Q: How can a small helical binder grip a surface of β-strands and loops, where greasy side chains lie among charged ones and exposed backbone? The target is a DUF167 domain-containing protein from Diaporthales, possibly just one domain of it, and the minibinder has 82 residues.

Target sequence: MASHRVLQFVAGAKKKPPTVYLHCHVKPGASKVREGITALTDSTIEICVSAVPKDGESNKAVLAVLSEVLGVPKSDLQITRGAKSRDKVIALAGKAIQDGERECISRLLKRLDDAIGSNNS

Starting binder: QSLIEFLREIMENQLEYYREEYGDEELYREIRRYMERLLRRARRRLQQQGGEDEPNAENFSIMFYYFDEFLRFIRRAIRRRQ

Predicted structure:
């Protein structure tokens, strides 16, 4: 059975919204046409970005790729761990994840999978 | 904040959610006891890697492995009570 620990859903308590955590590994300095999700491992979303390996530029590019792929506003995404590392933990909150854990995870995983198909020839 | 402190934070958010959702004090105590065991194991495993706060693939993978195990435990405990 395939493990899909790339997304971790944390349910919302009263007055706390739910959050999805993503583990990403970032390869900077790729060509612009190769930007995107390149693979899903057991626990890691592999992402290529064209930004140079400067923290601010690479971080912006990662959030832009995820925003486009997942269909969520960039303002719903935040790097919570690894801002200066190629390995990052990103939090996703907001209306995009309000439809319950099962529906949310299924939808996000499908979008990630679809992005690999369009990015990898 | 260390990776263990981050892991504890997200586990406690989940624990609080289930306490509010089910209102079952016995369930809450059972989950909290298991949470503490998982956190001790996670800390030990991260210390074996020589850098428990290092933001690298191995440490994040360990962190998420224990969080996934925590979620699985919660789902089993709830199922037994239904």
């Amino acid at each position: 059975m395939a493990s899909h620990r790339v997304l971790q859903f944390v349910a919302g308590a009263k007055k706390k919204p739910p959050t999805v955590y993503l583990h990403c590994h970032v390869k900077p300095g790729a060509s612009k046409v190769r930007e995107g999700i390149t693979a899903l491992t057991d626990s890691t979303i592999e992402i290529c970005v064209s930004a140079v390996p400067k923290d601010g530029e690479s971080n912006k590019a990662v959030l832009a790729v995820l925003s486009e792929v997942l269909g969520v506003p960039k303002s719903d995404l935040q790097i919570t761990r690894g801002a200066k590392s190629r390995d990052k933990v990103i939090a996703l909150a907001g209306k995009a994840i309000q439809d319950g854990e099962r529906e949310c995870i299924s939808r996000l995983l499908k979008r990630l999978d679809d992005a690999i198909g369009s990015n990898n020839s | 904040q260390s990776l263990i402190e981050f892991l504890r934070e997200i586990m406690e958010n989940q624990l609080e959610y289930y306490r509010e959702e089910y209102g079952d004090e016995e369930l809450y105590r059972e989950i909290r006891r298991y949470m503490e065991r998982l956190l001790r194991r996670a800390r030990r495993r991260l210390q074996q890697q020589g850098g428990e706060d290092e933001p690298n693939a191995e440490n994040f993978s360990i962190m998420f492995y224990y969080f996934d195990e925590f979620l699985r435990f919660i789902r089993r405990a709830i199922r037994r009570r239904q």

A: It has to cover nonpolar patches while finding partners for the polar groups it takes away from water. Every structure and outcome here is predicted rather than measured. Each trial modifies the baseline, the best design so far.

Q: What comes of asparagine in place of the binder's Glu20, with methionine in place of Arg75?

A: Glu20 lies against target Ala13 and Lys14, hydrogen-bonding to the latter's backbone, while Arg75 forms a salt bridge with target Glu101. The predicted effect is neutral, so the baseline stays. Neither new residue keeps a steady contact, though a new salt bridge from binder Glu9 to target Lys16 may compensate.

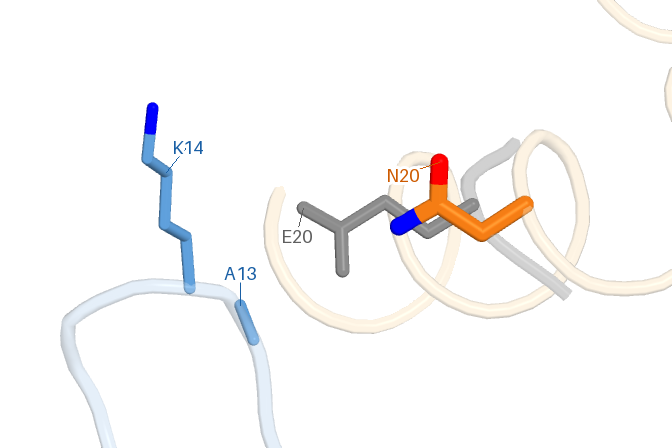
Asparagine (new, orange) in place of binder Glu20 (old, gray), beside target Ala13 and Lys14 (blue). Throughout, dashed lines are the polar contacts of just the one model drawn; the text counts only contacts that most of the models share.

Q: And threonine in place of Asn13?

A: Asn13, in the binder's first helix, hydrogen-bonds to target Lys16. The calculation favors the substitution, and it enters the baseline. Thr13 rests against target Val10, suggesting that its methyl group makes a nonpolar contact worth more than the original hydrogen bond.

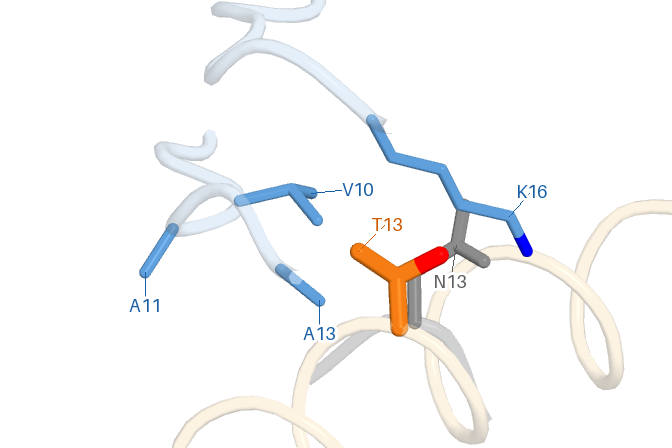
Threonine in place of binder Asn13, with target Val10 and Lys16.

Q: What about tyrosine in place of Asn56 and glutamate in place of Asp68?

A: Asn56, in a binder loop, grazes target Asp87, and Asp68, in the third helix, pairs with target Arg5. The predicted effect is strongly negative, and both are dropped. Tyr56 lies against target Asp87, but Glu68 loses the salt bridge and binder Pro55 lets go of target Ser85. Either substitution could be responsible.

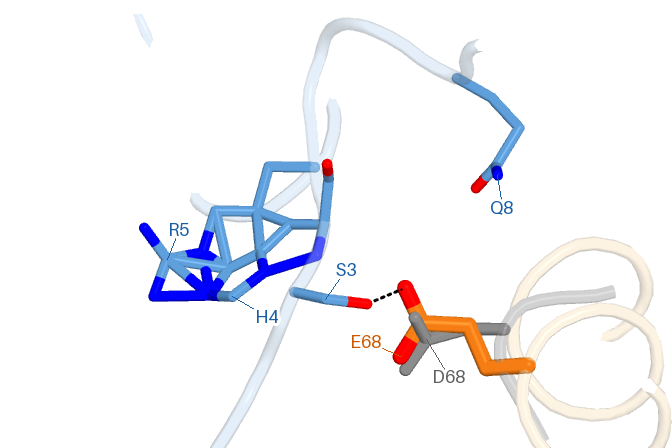
Glutamate in place of binder Asp68, with target His4, Arg5 and Gln8.

Q: How does methionine in place of Ile10 fare, together with isoleucine in place of Phe60?

A: Ile10, in the first helix, touches target Val10 and Tyr21. Phe60, in the third, covers target His23, Arg81, Asp87, Lys88 and Val89. This pair is favored by the calculation and carried forward. Met10 keeps the same partners, Ile60 keeps all but Arg81, and binder Pro55 now meets target Gly82. A flexible chain and a smaller one may help the helices settle against the strands, but their contributions cannot be separated.

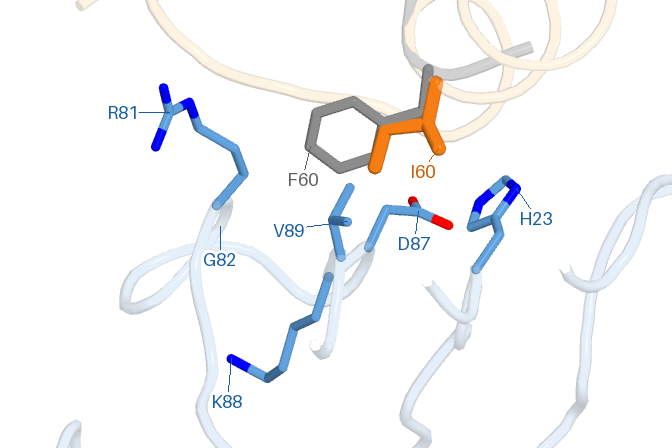
Isoleucine in place of binder Phe60, among target His23, Arg81, Asp87, Lys88 and Val89.

Q: Suppose the binder has isoleucine in place of Leu3 and leucine in place of Asn56?

A: Leu3 leans on target Arg81, and Asn56 still skims target Asp87. The calculation is indifferent, leaving the baseline unchanged. Ile3 preserves its contact, while Leu56 makes only glancing ones. The backbone hydrogen bonds from binder Pro55 and Ala57 to target Ser85 and Asp87 disappear, so they seem dispensable here.

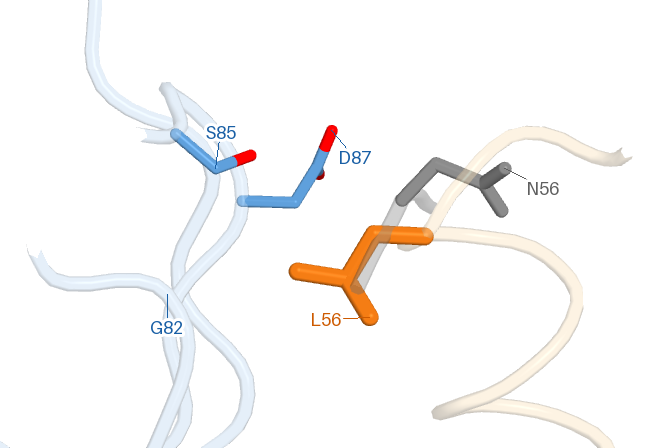
Leucine in place of binder Asn56, near target Gly82, Ser85 and Asp87.

Q: What happens with methionine in place of Phe6 and glutamine in place of Ser61?

A: Phe6, in the first helix, sits among target Tyr21, Thr80, Arg81 and Val89, and Ser61 hydrogen-bonds to target Ser43. The predicted effect is negative, and neither is kept. Gln61 retains that bond, but Met6 misses Thr80, and binder Phe64 loses contacts along target Val6, Leu7 and Gln8. Losing the ring or lengthening residue 61 may shift how the binder sits.

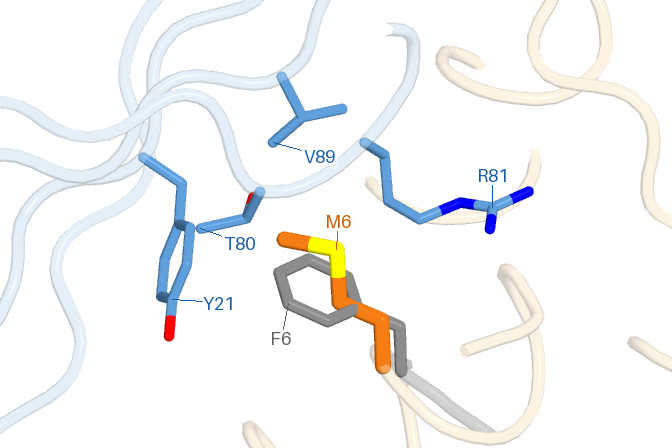
Methionine in place of binder Phe6, with target Tyr21, Thr80, Arg81 and Val89.

Q: And glycine in place of Phe6, with alanine in place of Asp68?

A: Phe6 fills that same patch, while Asp68 now only brushes target Arg5 and Gln8. The calculation strongly disfavors the pair, so the baseline stands. No reliable binding arrangement emerges, leaving no contacts to interpret. Glycine removes the ring and tends to destabilize helices, a plausible but unproven cause.

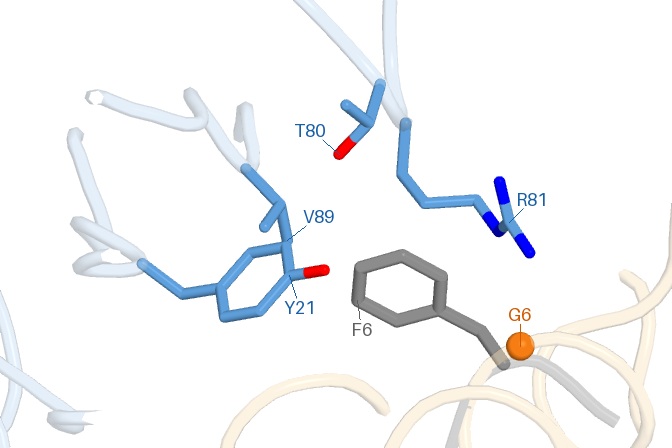
Glycine in place of binder Phe6, with target Tyr21, Arg81 and Val89.

Q: What of phenylalanine in place of Thr13 and leucine in place of Ile60?

A: Thr13 touches target Val10 and Lys16, hydrogen-bonding to the lysine, and Ile60 contacts target His23, Asp87, Lys88 and Val89. A large negative effect is predicted, and both are discarded. The binder cannot be placed with confidence. The bulky ring may crowd the interface, or leucine's different branching may fit poorly.

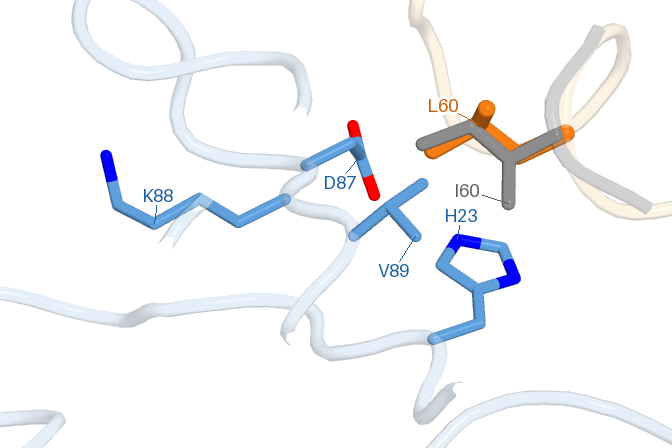
Leucine in place of binder Ile60, with target His23, Asp87, Lys88 and Val89.

Q: How about serine in place of Phe67 and lysine in place of Arg72?

A: Both sit in the third helix, where Phe67 covers target Gln8 and Val10 and Arg72 just reaches target His4. The trial is disfavored by the calculation and set aside. Ser67 hardly meets Gln8, and Lys72 lies near target Arg5. Lost packing and repulsion between positive charges could both contribute.

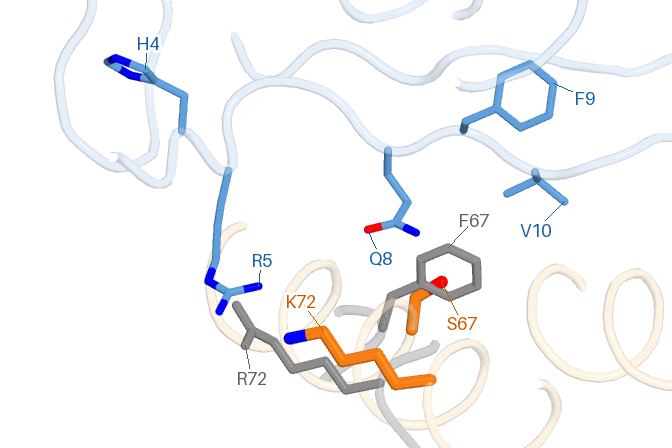
Serine and lysine in place of binder Phe67 and Arg72, with target His4, Arg5, Gln8 and Val10.

Q: What does asparagine in place of Phe67 do alone?

A: It removes the same ring from target Gln8 and Val10. The predicted effect is negative, so Phe67 stays. Asn67 hydrogen-bonds to Gln8 but gives up Val10, and binder Phe64 loses its backbone bond to Gln8. Together with the serine result, this suggests that a small polar group cannot replace broad nonpolar cover here.

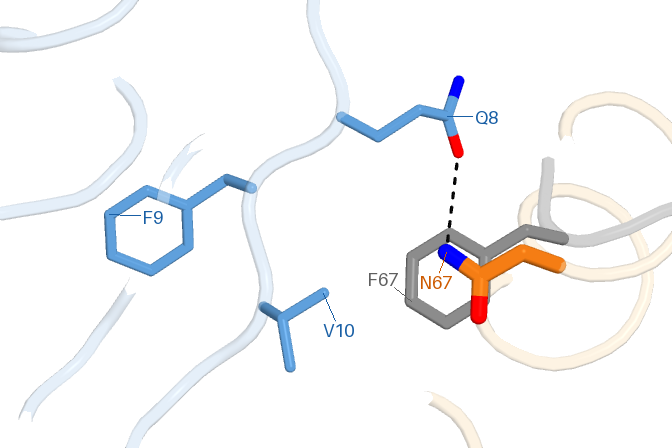
Asparagine in place of binder Phe67, with target Gln8, Phe9 and Val10.

Q: And tyrosine in place of Gln14, with tryptophan in place of Tyr17?

A: From the first helix, Gln14 hydrogen-bonds to the backbone of target Ala11, and Tyr17 lies over target Ala11 and Gly12. This combination is heavily disfavored by the calculation and goes no further. Tyr14 meets target Val10 but lacks the hydrogen bond, Trp17 keeps only Ala11, and binder Phe64 loses several contacts. The larger rings may be too bulky beside this target loop.

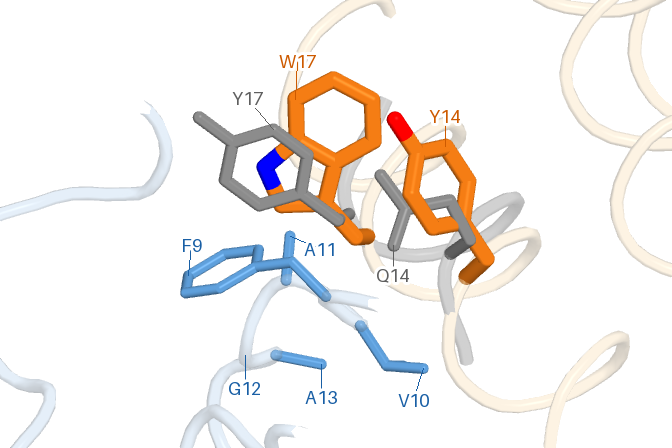
Tyrosine and tryptophan in place of binder Gln14 and Tyr17, with target Val10, Ala11 and Gly12.

Q: What follows from serine in place of Pro55 and tyrosine in place of Ile60?

A: Pro55 touches target Gly82 and bonds through its backbone to target Ser85, while Ile60 occupies the patch around target His23. The prediction is strongly negative, and the baseline holds. Ser55 makes only faint contacts, and Tyr60 misses target Lys88. A looser loop or an oversized side chain at 60 could explain it.

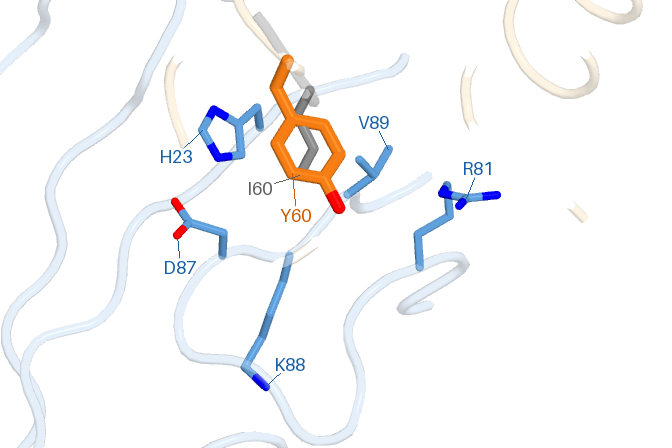
Tyrosine in place of binder Ile60, with target His23, Asp87, Lys88 and Val89.

Q: What about proline in place of Asn56, with leucine in place of Ile60?

A: Asn56 lies at the fringe of target Asp87, which Ile60 contacts along with His23, Lys88 and Val89. The calculation sharply disfavors this trial, and neither substitution is retained. Pro56 has no lasting contact, Leu60 loses Lys88, and binder Pro55 and Ala57 lose their backbone bonds. Those bonds also vanish in the neutral Leu56 trial, so suspicion falls on leucine's shape at 60 or proline's constraint on the loop.

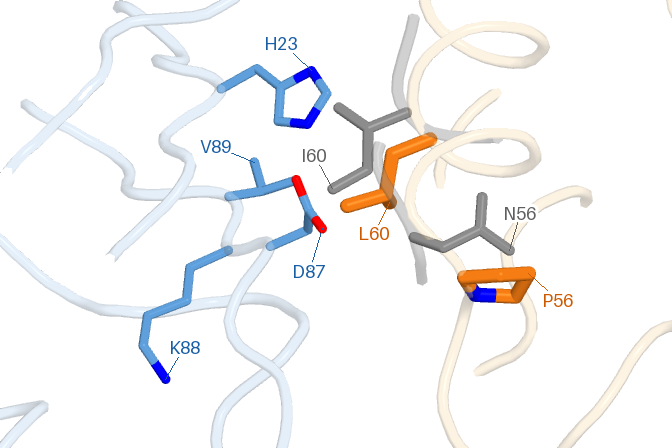
Proline and leucine in place of binder Asn56 and Ile60, with target His23, Asp87, Lys88 and Val89.

Q: How do asparagine in place of Leu3 and glutamine in place of Leu71 fare?

A: Leu3, early in the first helix, rests on target Arg81, and Leu71, in the third, brushes target Gln8 and Phe9. The predicted effect is positive, and both join the baseline. Asn3 hydrogen-bonds to Arg81, and Gln71 to the backbone of Phe9. Amides probably suit these polar partners better than leucine does, although neither substitution can take sole credit.

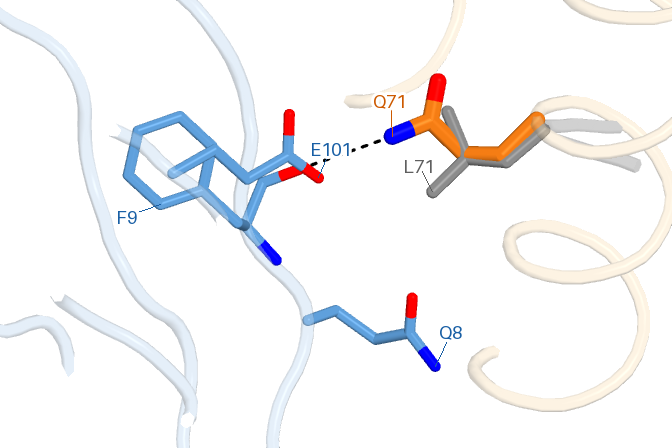
Glutamine in place of binder Leu71, with target Gln8, Phe9 and Glu101.

Q: And threonine in place of Ser2?

A: Ser2, just before the first helix, scarcely meets target Arg81. Essentially no change is predicted, so serine remains. Thr2 makes a backbone hydrogen bond to Arg81, which may be worth little so near a flexible chain end.

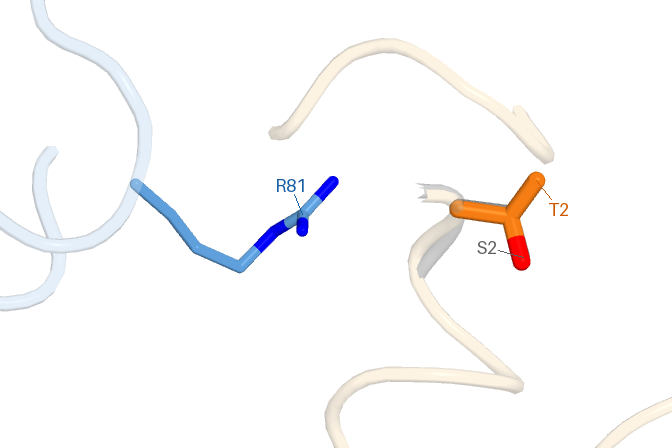
Threonine in place of binder Ser2, beside target Arg81.

Q: What if threonine in place of Ser2 comes with glutamate in place of Arg32?

A: Ser2 grazes target Arg81, and Arg32, in the second helix, has no steady target partner. The predicted effect is again neutral, and neither is adopted. Thr2 repeats its backbone bond, while Glu32 makes no lasting contact, which probably explains why reversing the charge matters little.

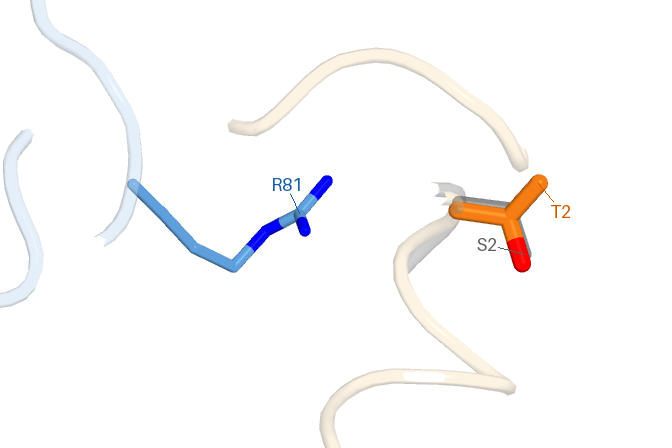
Threonine in place of binder Ser2, with target Arg81.

Q: Which design comes out best overall?

A: The one carrying Asn3, Met10, Thr13, Ile60 and Gln71. The calculation strongly favors it over the start, and its interface is predicted with confidence.

Final binder: QSNIEFLREMMETQLEYYREEYGDEELYREIRRYMERLLRRARRRLQQQGGEDEPNAENISIMFYYFDEFQRFIRRAIRRRQ

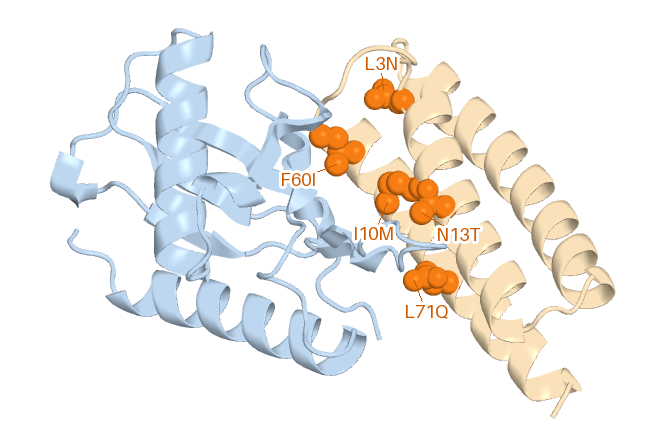
The final complex, with the target pale blue, the binder pale orange and side chains that differ from the start as orange spheres.

Q: So what does this target want from a binder?

A: The predictions favor a nonpolar center, with binder Phe6, Met10, Ile60, Phe64 and Phe67 covering the strands around target Val10, Tyr21, His23 and Val89. Single substitutions give the clearest evidence, supporting threonine at 13 and phenylalanine at 67, both against target Val10. Isoleucine at 60 has support only from paired substitutions, and Phe64 only from its contacts.

Around that center, the favored design uses amides: Asn3 bonds to target Arg81, and Gln14 and Gln71 to the target's backbone. The predictions argue against small polar residues at 67. Less certainly, since the substitutions come in pairs, they also discourage removing the ring at 6, enlarging 13, 14 or 17, replacing Asp68, and putting leucine or tyrosine at 60.